The bacterial phosphocarrier protein HPr poses a problem of mixed chemistry. At the site considered here, exposed hydrophobic side chains lie beside polar and charged ones, so a binder must cover the former without depriving the latter of hydrogen-bond partners. All structures and outcomes described here are computational predictions, not experimental measurements.

Target sequence: MPQTSLNLVNPLGLHARAASKFVNLAKTFESDVQLGKGDTDADGKSIMSVMLLAAPVGSEVRLSVTGPDEDEAFAALKDLIEQGFGELD

Starting nanobody: DVQLVESGGGLVQPGGSLRLSCVASGFKFDYYLMGWVRQAPGKGLEWVSDIIDEEYIFYADSVKGRFAISRDNAKNTLYLQMNRLKPEDTAVYYCARHSVLAVLGGLPIATIAGQGTQVTVSS

The predicted pose of the binder on its target:
Amino acid sequence: MPQTSLNLVNPLGLHARAASKFVNLAKTFESDVQLGKGDTDADGKSIMSVMLLAAPVGSEVRLSVTGPDEDEAFAALKDLIEQGFGELD
Amino acid sequence: DVQLVESGGGLVQPGGSLRLSCVASGFKFDYYLMGWVRQAPGKGLEWVSDIIDEEYIFYADSVKGRFAISRDNAKNTLYLQMNRLKPEDTAVYYCARHSVLAVLGGLPIATIAGQGTQVTVSS
């Protein structure tokens, strides 16, 4: 069960477009995806749950992936977060 | 300098259609949850619809099946197609940009920066 903590680096954090990119990528994998902030955990395949984290730039999020394709899913989702969801100009 | 410029309102008969537009500037339009709110005469603001992208679209029950929200990110423009209009749809319609700090859909927490566009549905 790969897991890590990451800090958001894009100016808008886990807002609308970034949340959509995360959820859509997570949905391409069979594994369960959890994204957490503080005391709140979100189903990474639920747009409403991810949006409700309301994670701004610089906040720390926890990524956890469990399932048949967990290593590929974890690597892809970690990379998306580290690249700022394509919102780093 | 967030600017939202609504247009497309007018006077129509019940059952008619209108297409509202909102041209945005001063921010990265495609990054934001965008939507429409309306204010009927003598009433408070009523949420109408929100859009993230083509996959994540939300409507108030009172407009489901009659209104269609869309956006064109290349033109920084938000649209609302309004069909089968009723007298109770009469209102000033405002384009709204939701706050990045909004939670639970962000419905009462939205930036309204434009003058709105008047829609009047009457015989």
């Amino acid at each position: 069960m790969p897991q890590t903590s990451l800090n958001l680096v894009n100016p808008l954090g886990l807002h609308a477009r970034a949340a959509s990119k995360f959820v859509n990528l997570a949905k391409t994998f069979e594994s369960d995806v959890q994204l957490g902030k503080g005391d709140t955990d979100a189903d990474g395949k639920s747009i409403m749950s991810v949006m409700l984290l309301a994670a701004p730039v610089g906040s720390e999020v926890r990524l956890s992936v469990t399932g048949p394709d967990e290593d590929e899913a974890f690597a892809a989702l970690k990379d998306l977060i580290e690249q700022g969801f394509g919102e780093l100009d | 300098d967030v600017q939202l410029v609504e247009s497309g309102g007018g006077l129509v008969q019940p059952g008619g259609s209108l297409r509202l537009s909102c041209v945005a500037s001063g921010f990265k339009f495609d990054y934001y949850l965008m939507g429409w709110v309306r204010q009927a005469p003598g009433k408070g603001l009523e949420w109408v619809s929100d859009i993230i992208d083509e996959e994540y679209i939300f409507y108030a029950d009172s407009v489901k099946g009659r209104f269609a929200i869309s956006r064109d990110n290349a033109k920084n423009t938000l649209y609302l197609q309004m069909n089968r209009l009723k007298p109770e749809d009469t209102a000033v319609y405002y384009c709204a940009r939701h706050s990045v700090l909004a939670v639970l859909g962000g419905l009462p927490i939205a930036t309204i920066a434009g003058q709105g566009t008047q829609v009047t549905v009457s015989s």

Numbering is sequential along each chain and follows no antibody scheme. Initially, binder Lys28 and Asp30 form salt bridges with target Asp89 and Arg17, respectively. Binder Tyr31 and Tyr32 lie mainly against target loops, while Ile52, Tyr56 and Phe58 reach the helices.

## Variant 1: Y32V

Y32V replaces binder Tyr32, which rests on target Leu12 and His15. Carrying Y32V, the binder is predicted to bind far worse than the starting design. No reliable bound arrangement emerges, perhaps because valine is too short to cover this loop.

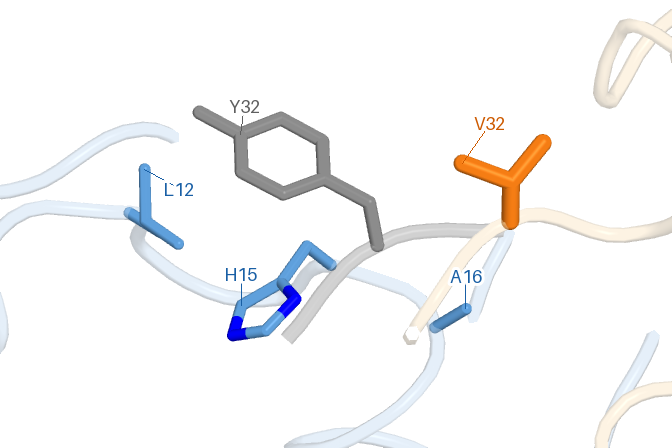
Y32V is shown with the old side chain in gray, the new one in orange, and target Leu12, His15 and Ala16 in blue. Throughout, dashed lines are the polar contacts of just the one model drawn; a bond that most other predictions lack is treated as absent in the text.

## Variant 2: Y31K

Y31K alters binder Tyr31, which contacts target Leu12, Arg17 and Glu87 and shares a backbone hydrogen bond with Arg17. The predicted effect is strongly destabilizing for binding. The complex cannot be modelled confidently; a positive charge beside Arg17 may be unfavorable.

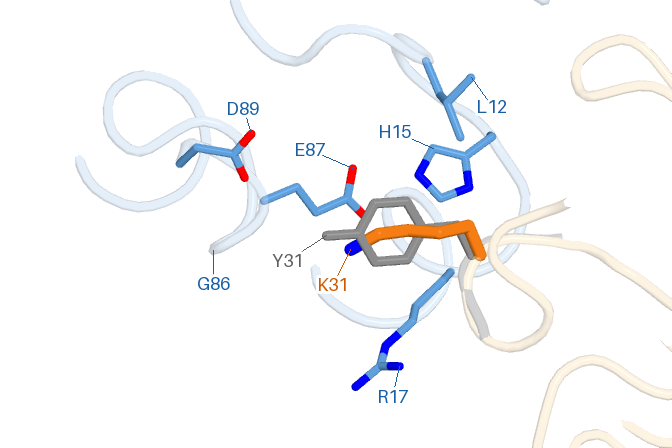
Y31K is shown with target residues including Leu12, Arg17 and Glu87.

## Variant 3: E55G

E55G removes the side chain of binder Glu55, which grazes target Asn24 and Lys27. Set against the starting design, this variant is a weaker predicted binder. Its placement is uncertain, but lost polar character or added loop flexibility could be responsible.

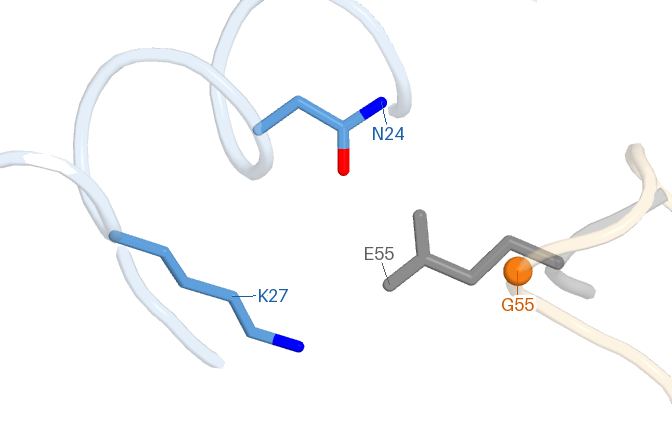
E55G is shown with target Asn24 and Lys27.

## Variant 4: S99W

S99W enlarges binder Ser99, which only just reaches target His15. For this variant, predicted affinity improves, and the edit is carried forward. Trp99 lies against target Leu12 and His15, with a backbone hydrogen bond to His15. Binder Val103 gains contact with target Met48, while binder Val100 leaves His15. The broad indole probably covers surface that serine cannot.

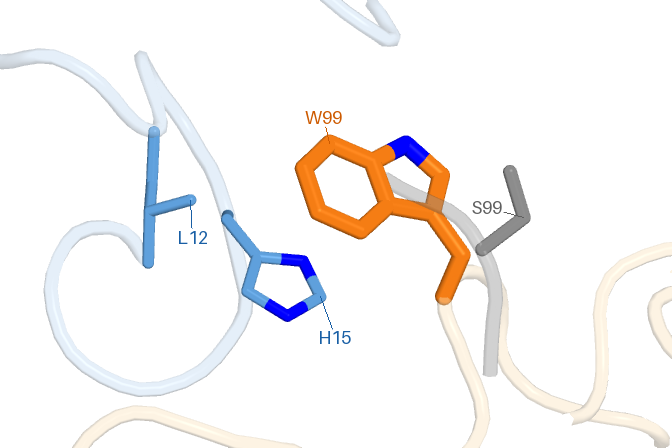
S99W is shown with target Leu12 and His15.

## Variant 5: Y31Q

Y31Q replaces the binder ring lying on target Leu12, Arg17 and Glu87. Introducing it brings essentially no shift in predicted binding, and it is not kept. Of those packing contacts, Gln31 retains only Glu87. The ring thus seems dispensable here, suggesting that charge was the difficulty with lysine.

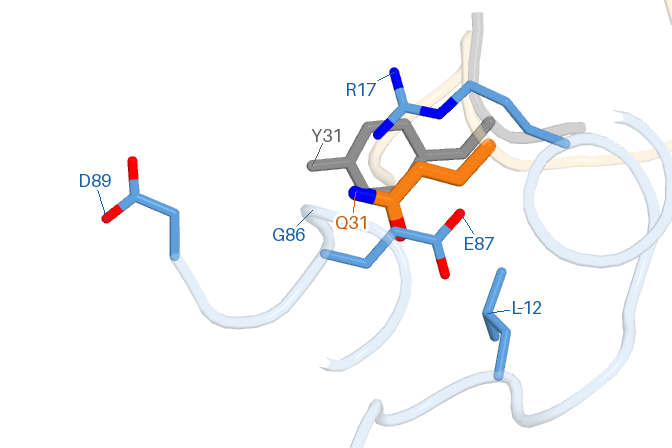
Y31Q is shown with target residues including Leu12, Arg17 and Glu87.

## Variant 6: L33I

L33I reshapes binder Leu33, which lightly brushes target His15 and Ala16. The sequence containing it is predicted to bind about as tightly as the best design so far, and leucine stays. Ile33 settles against Ala16, but binder Tyr56 loses its hydrogen bond to target Lys27, and binder Trp99 its packing against His15. These changes may cancel.

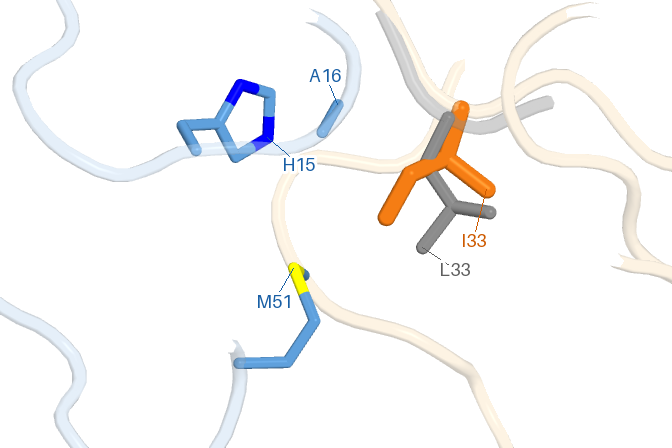
L33I is shown with target His15, Ala16 and Met51.

## Variant 7: E55D

E55D shortens binder Glu55, now hydrogen-bonded to target Asn24. Carrying E55D, the binder is expected to bind better than the best design so far, and the edit is kept. Asp55 bonds to the same residue, so the contacts do not explain the gain. A shorter side chain may lose less freedom on binding.

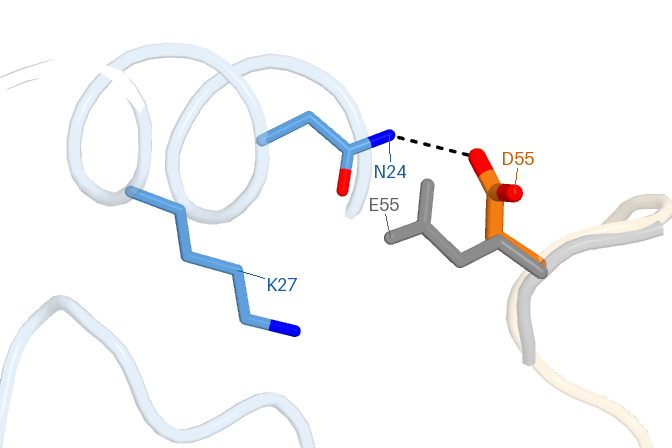
E55D is shown with target Asn24 and Lys27.

## Variant 8: W99H

W99H puts a smaller ring where binder Trp99 meets target His15. The edit is computed to destabilize binding and is dropped. His99 holds no lasting target contact, although binder Tyr31 gains packing and a backbone hydrogen bond with His15. These apparently cannot replace the indole.

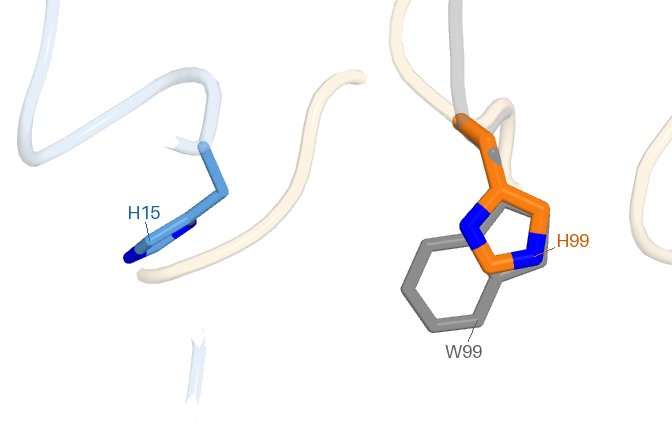
W99H is shown with target His15.

## Variant 9: A102G

A102G removes the methyl group of binder Ala102, which has no persistent target contact. Set against the best design so far, this variant is a stronger predicted binder and takes its place. Gly102 likewise lacks a steady partner, leaving the gain unexplained by contacts. Glycine might let its loop adopt a more comfortable conformation.

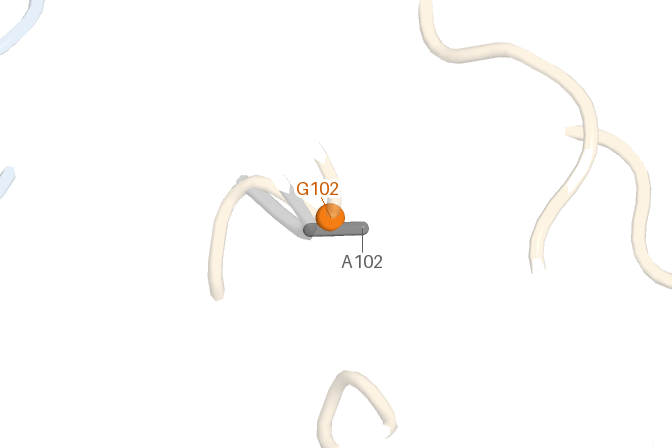
A102G is shown with no target residue near enough to draw.

## Variant 10: I52M

I52M replaces binder Ile52, seated against target Ala16, Ile47 and Met51. Predicted affinity declines sharply, and isoleucine stays. Met52 touches the same residues, but binder Tyr31 loses a hydrogen bond to target Asp89, and binder Leu101 loses contact with target Met51. The longer, unbranched side chain may disturb the wider fit.

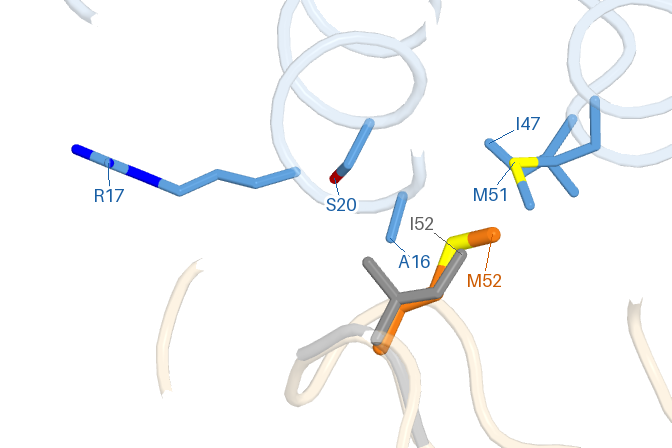
I52M is shown with target residues including Ala16, Ile47 and Met51.

## Variant 11: Y32W

Y32W enlarges binder Tyr32, which now rests on target Leu12. Introducing it yields no appreciable shift in modelled binding, so it is not adopted. Trp32 reaches both Leu12 and target His15, and binder Trp99 gains a backbone hydrogen bond to His15. Together with Y32V, this suggests that either large aromatic residue suffices.

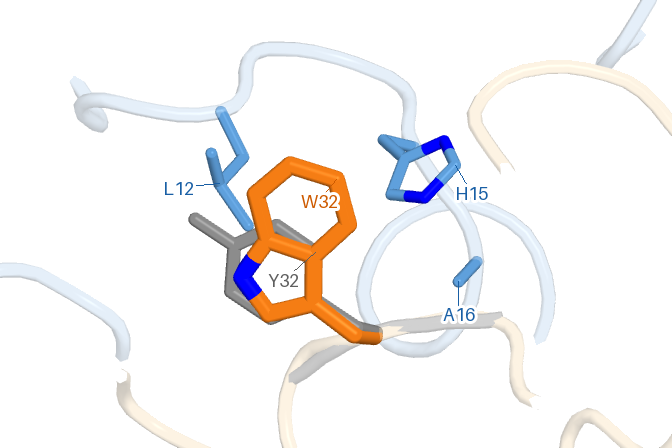
Y32W is shown with target Leu12, His15 and Ala16.

## Variant 12: W99S

W99S returns binder Trp99, lying against target His15, to serine. The resulting sequence is predicted to bind more loosely, and tryptophan is retained. Ser99 makes no sustained contact, and binder Lys28 and Tyr31 lose their polar links to target Asp89. The indole may therefore help position neighboring parts of the interface.

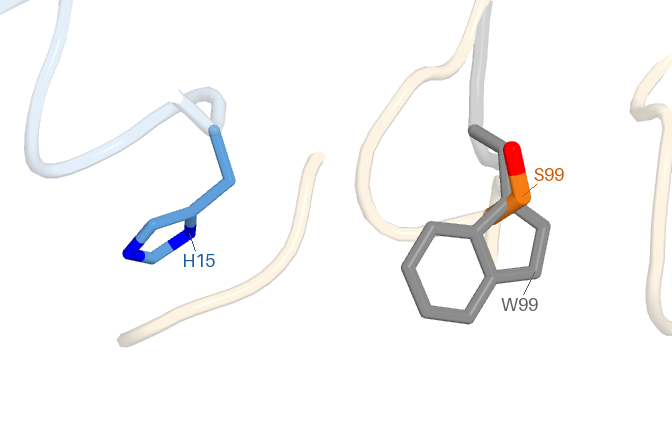
W99S is shown with target His15.

## Variant 13: L33P

L33P replaces binder Leu33, whose backbone now hydrogen-bonds to target His15. Carrying L33P, the binder is predicted to bind far worse, and the edit is discarded. Pro33 contacts target Ala16, and binder Tyr31 gains a backbone bond to His15. However, binder Lys28 and Tyr31 release target Asp89, and binder Tyr56 loses its bond to target Lys27. Unlike isoleucine, proline lacks an amide hydrogen and restricts the backbone, which probably causes the disruption.

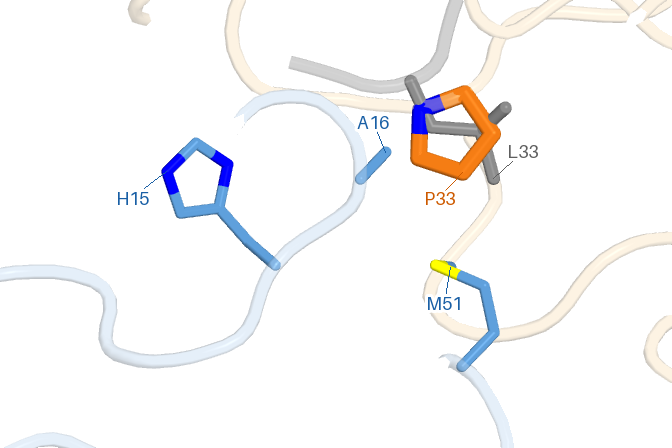
L33P is shown with target His15, Ala16 and Met51.

## Variant 14: W99T

W99T substitutes a small branched residue for binder Trp99, which covers target His15. The predicted effect is destabilizing for binding, so Trp99 remains. Thr99 only skims His15, again suggesting that side-chain size matters here.

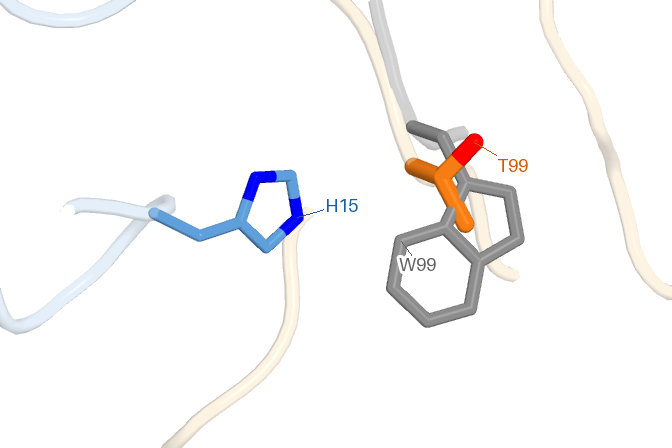
W99T is shown with target His15.

## Variant 15: Y56N

Y56N replaces binder Tyr56, which lies across target Ser20, Asn24 and Ile47 and hydrogen-bonds to Asn24 and Lys27. Against the best design so far, this variant is a much weaker predicted binder and is set aside. Asn56 bonds only to Ser20. Binder Tyr32 gains contact with target His15, but binder Asp30, Ile52 and Asp55 lose their respective links to target Arg17, Met51 and Asn24. Asparagine probably cannot reproduce tyrosine's combination of nonpolar surface and polar reach.

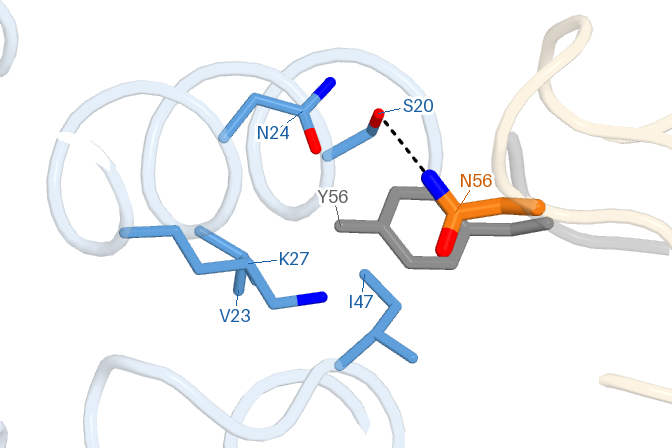
Y56N is shown with target Ser20, Val23, Asn24, Lys27 and Ile47.

## Variant 16: H98Y

H98Y enlarges binder His98, which has marginal contact with target His15. For this variant, computed affinity declines, and histidine stays. Tyr98 makes a backbone hydrogen bond to His15, which binder Tyr32 now also touches. Binder Tyr31 loses its bond to target Asp89, and binder Ile52 its contact with target Met51; these losses may outweigh the gains.

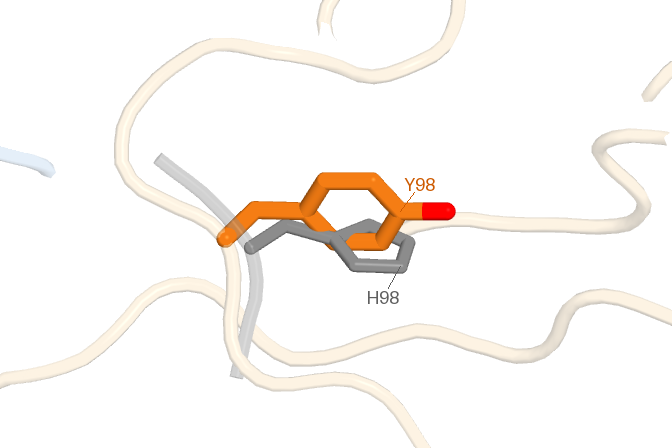
H98Y is shown with no target residue near enough to draw.

## Variant 17: I52S

I52S places a small polar residue where binder Ile52 meets target Ala16, Ile47 and Met51. Introducing it produces a large decline in predicted binding, and it is not kept. No dependable bound structure results. Serine probably leaves this hydrophobic patch poorly covered, and together with I52M this suggests that both shape and hydrophobicity matter.

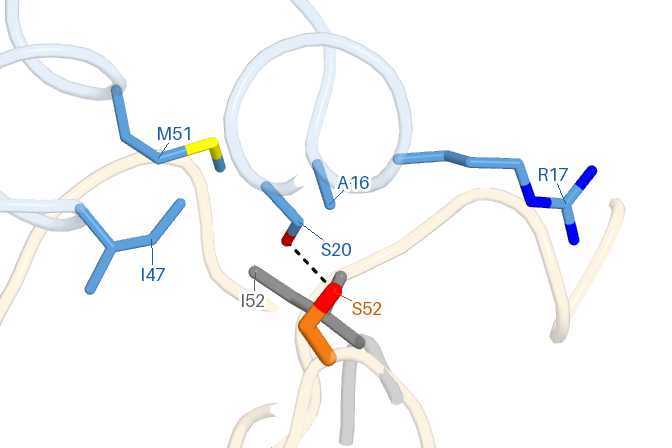
I52S is shown with target residues including Ala16, Ile47 and Met51.

## The resulting design

The best design overall is variant 9, combining S99W, E55D and A102G. It is predicted to bind far better than the starting nanobody, with moderate confidence in the modelled interface.

Final sequence: DVQLVESGGGLVQPGGSLRLSCVASGFKFDYYLMGWVRQAPGKGLEWVSDIIDEDYIFYADSVKGRFAISRDNAKNTLYLQMNRLKPEDTAVYYCARHWVLGVLGGLPIATIAGQGTQVTVSS

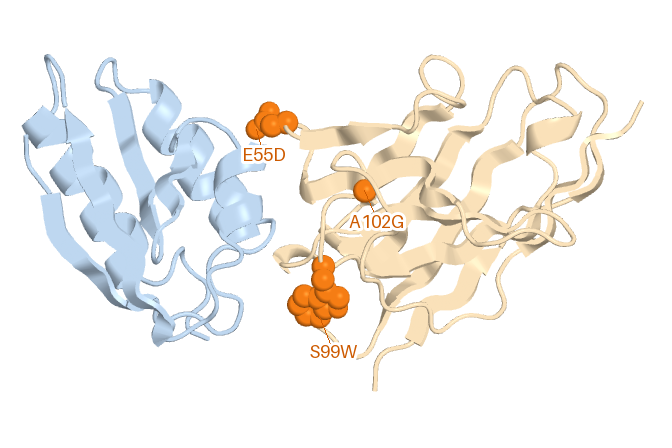
The final complex is shown with the target in pale blue, the binder in pale orange, and side chains that differ from the start as orange spheres.

The predictions favor a branched hydrophobic isoleucine at binder position 52 and a tyrosine at 56, which spans nonpolar and polar parts of the target helices. Near target Leu12 and His15, they favor tryptophan at binder position 99 and a large aromatic at 32. Aspartate is preferred at 55 and glycine at 102, while 31 tolerates glutamine and 33 isoleucine.

In the final model, binder Phe58, Leu101, Val103 and Leu104 cover the patch formed by target Met48, Met51 and Leu52. Binder Lys28 and Asp30 supply salt bridges, and Asp53 bonds to target Ser20. These positions were not varied, so their preferences remain untested.

The predictions disfavor smaller residues at binder positions 32, 52, 56 and 99, as well as lysine at 31, proline at 33, methionine at 52, glycine at 55 and tyrosine at 98. They also suggest judging an edit across the whole interface, since an added local contact can come with losses elsewhere.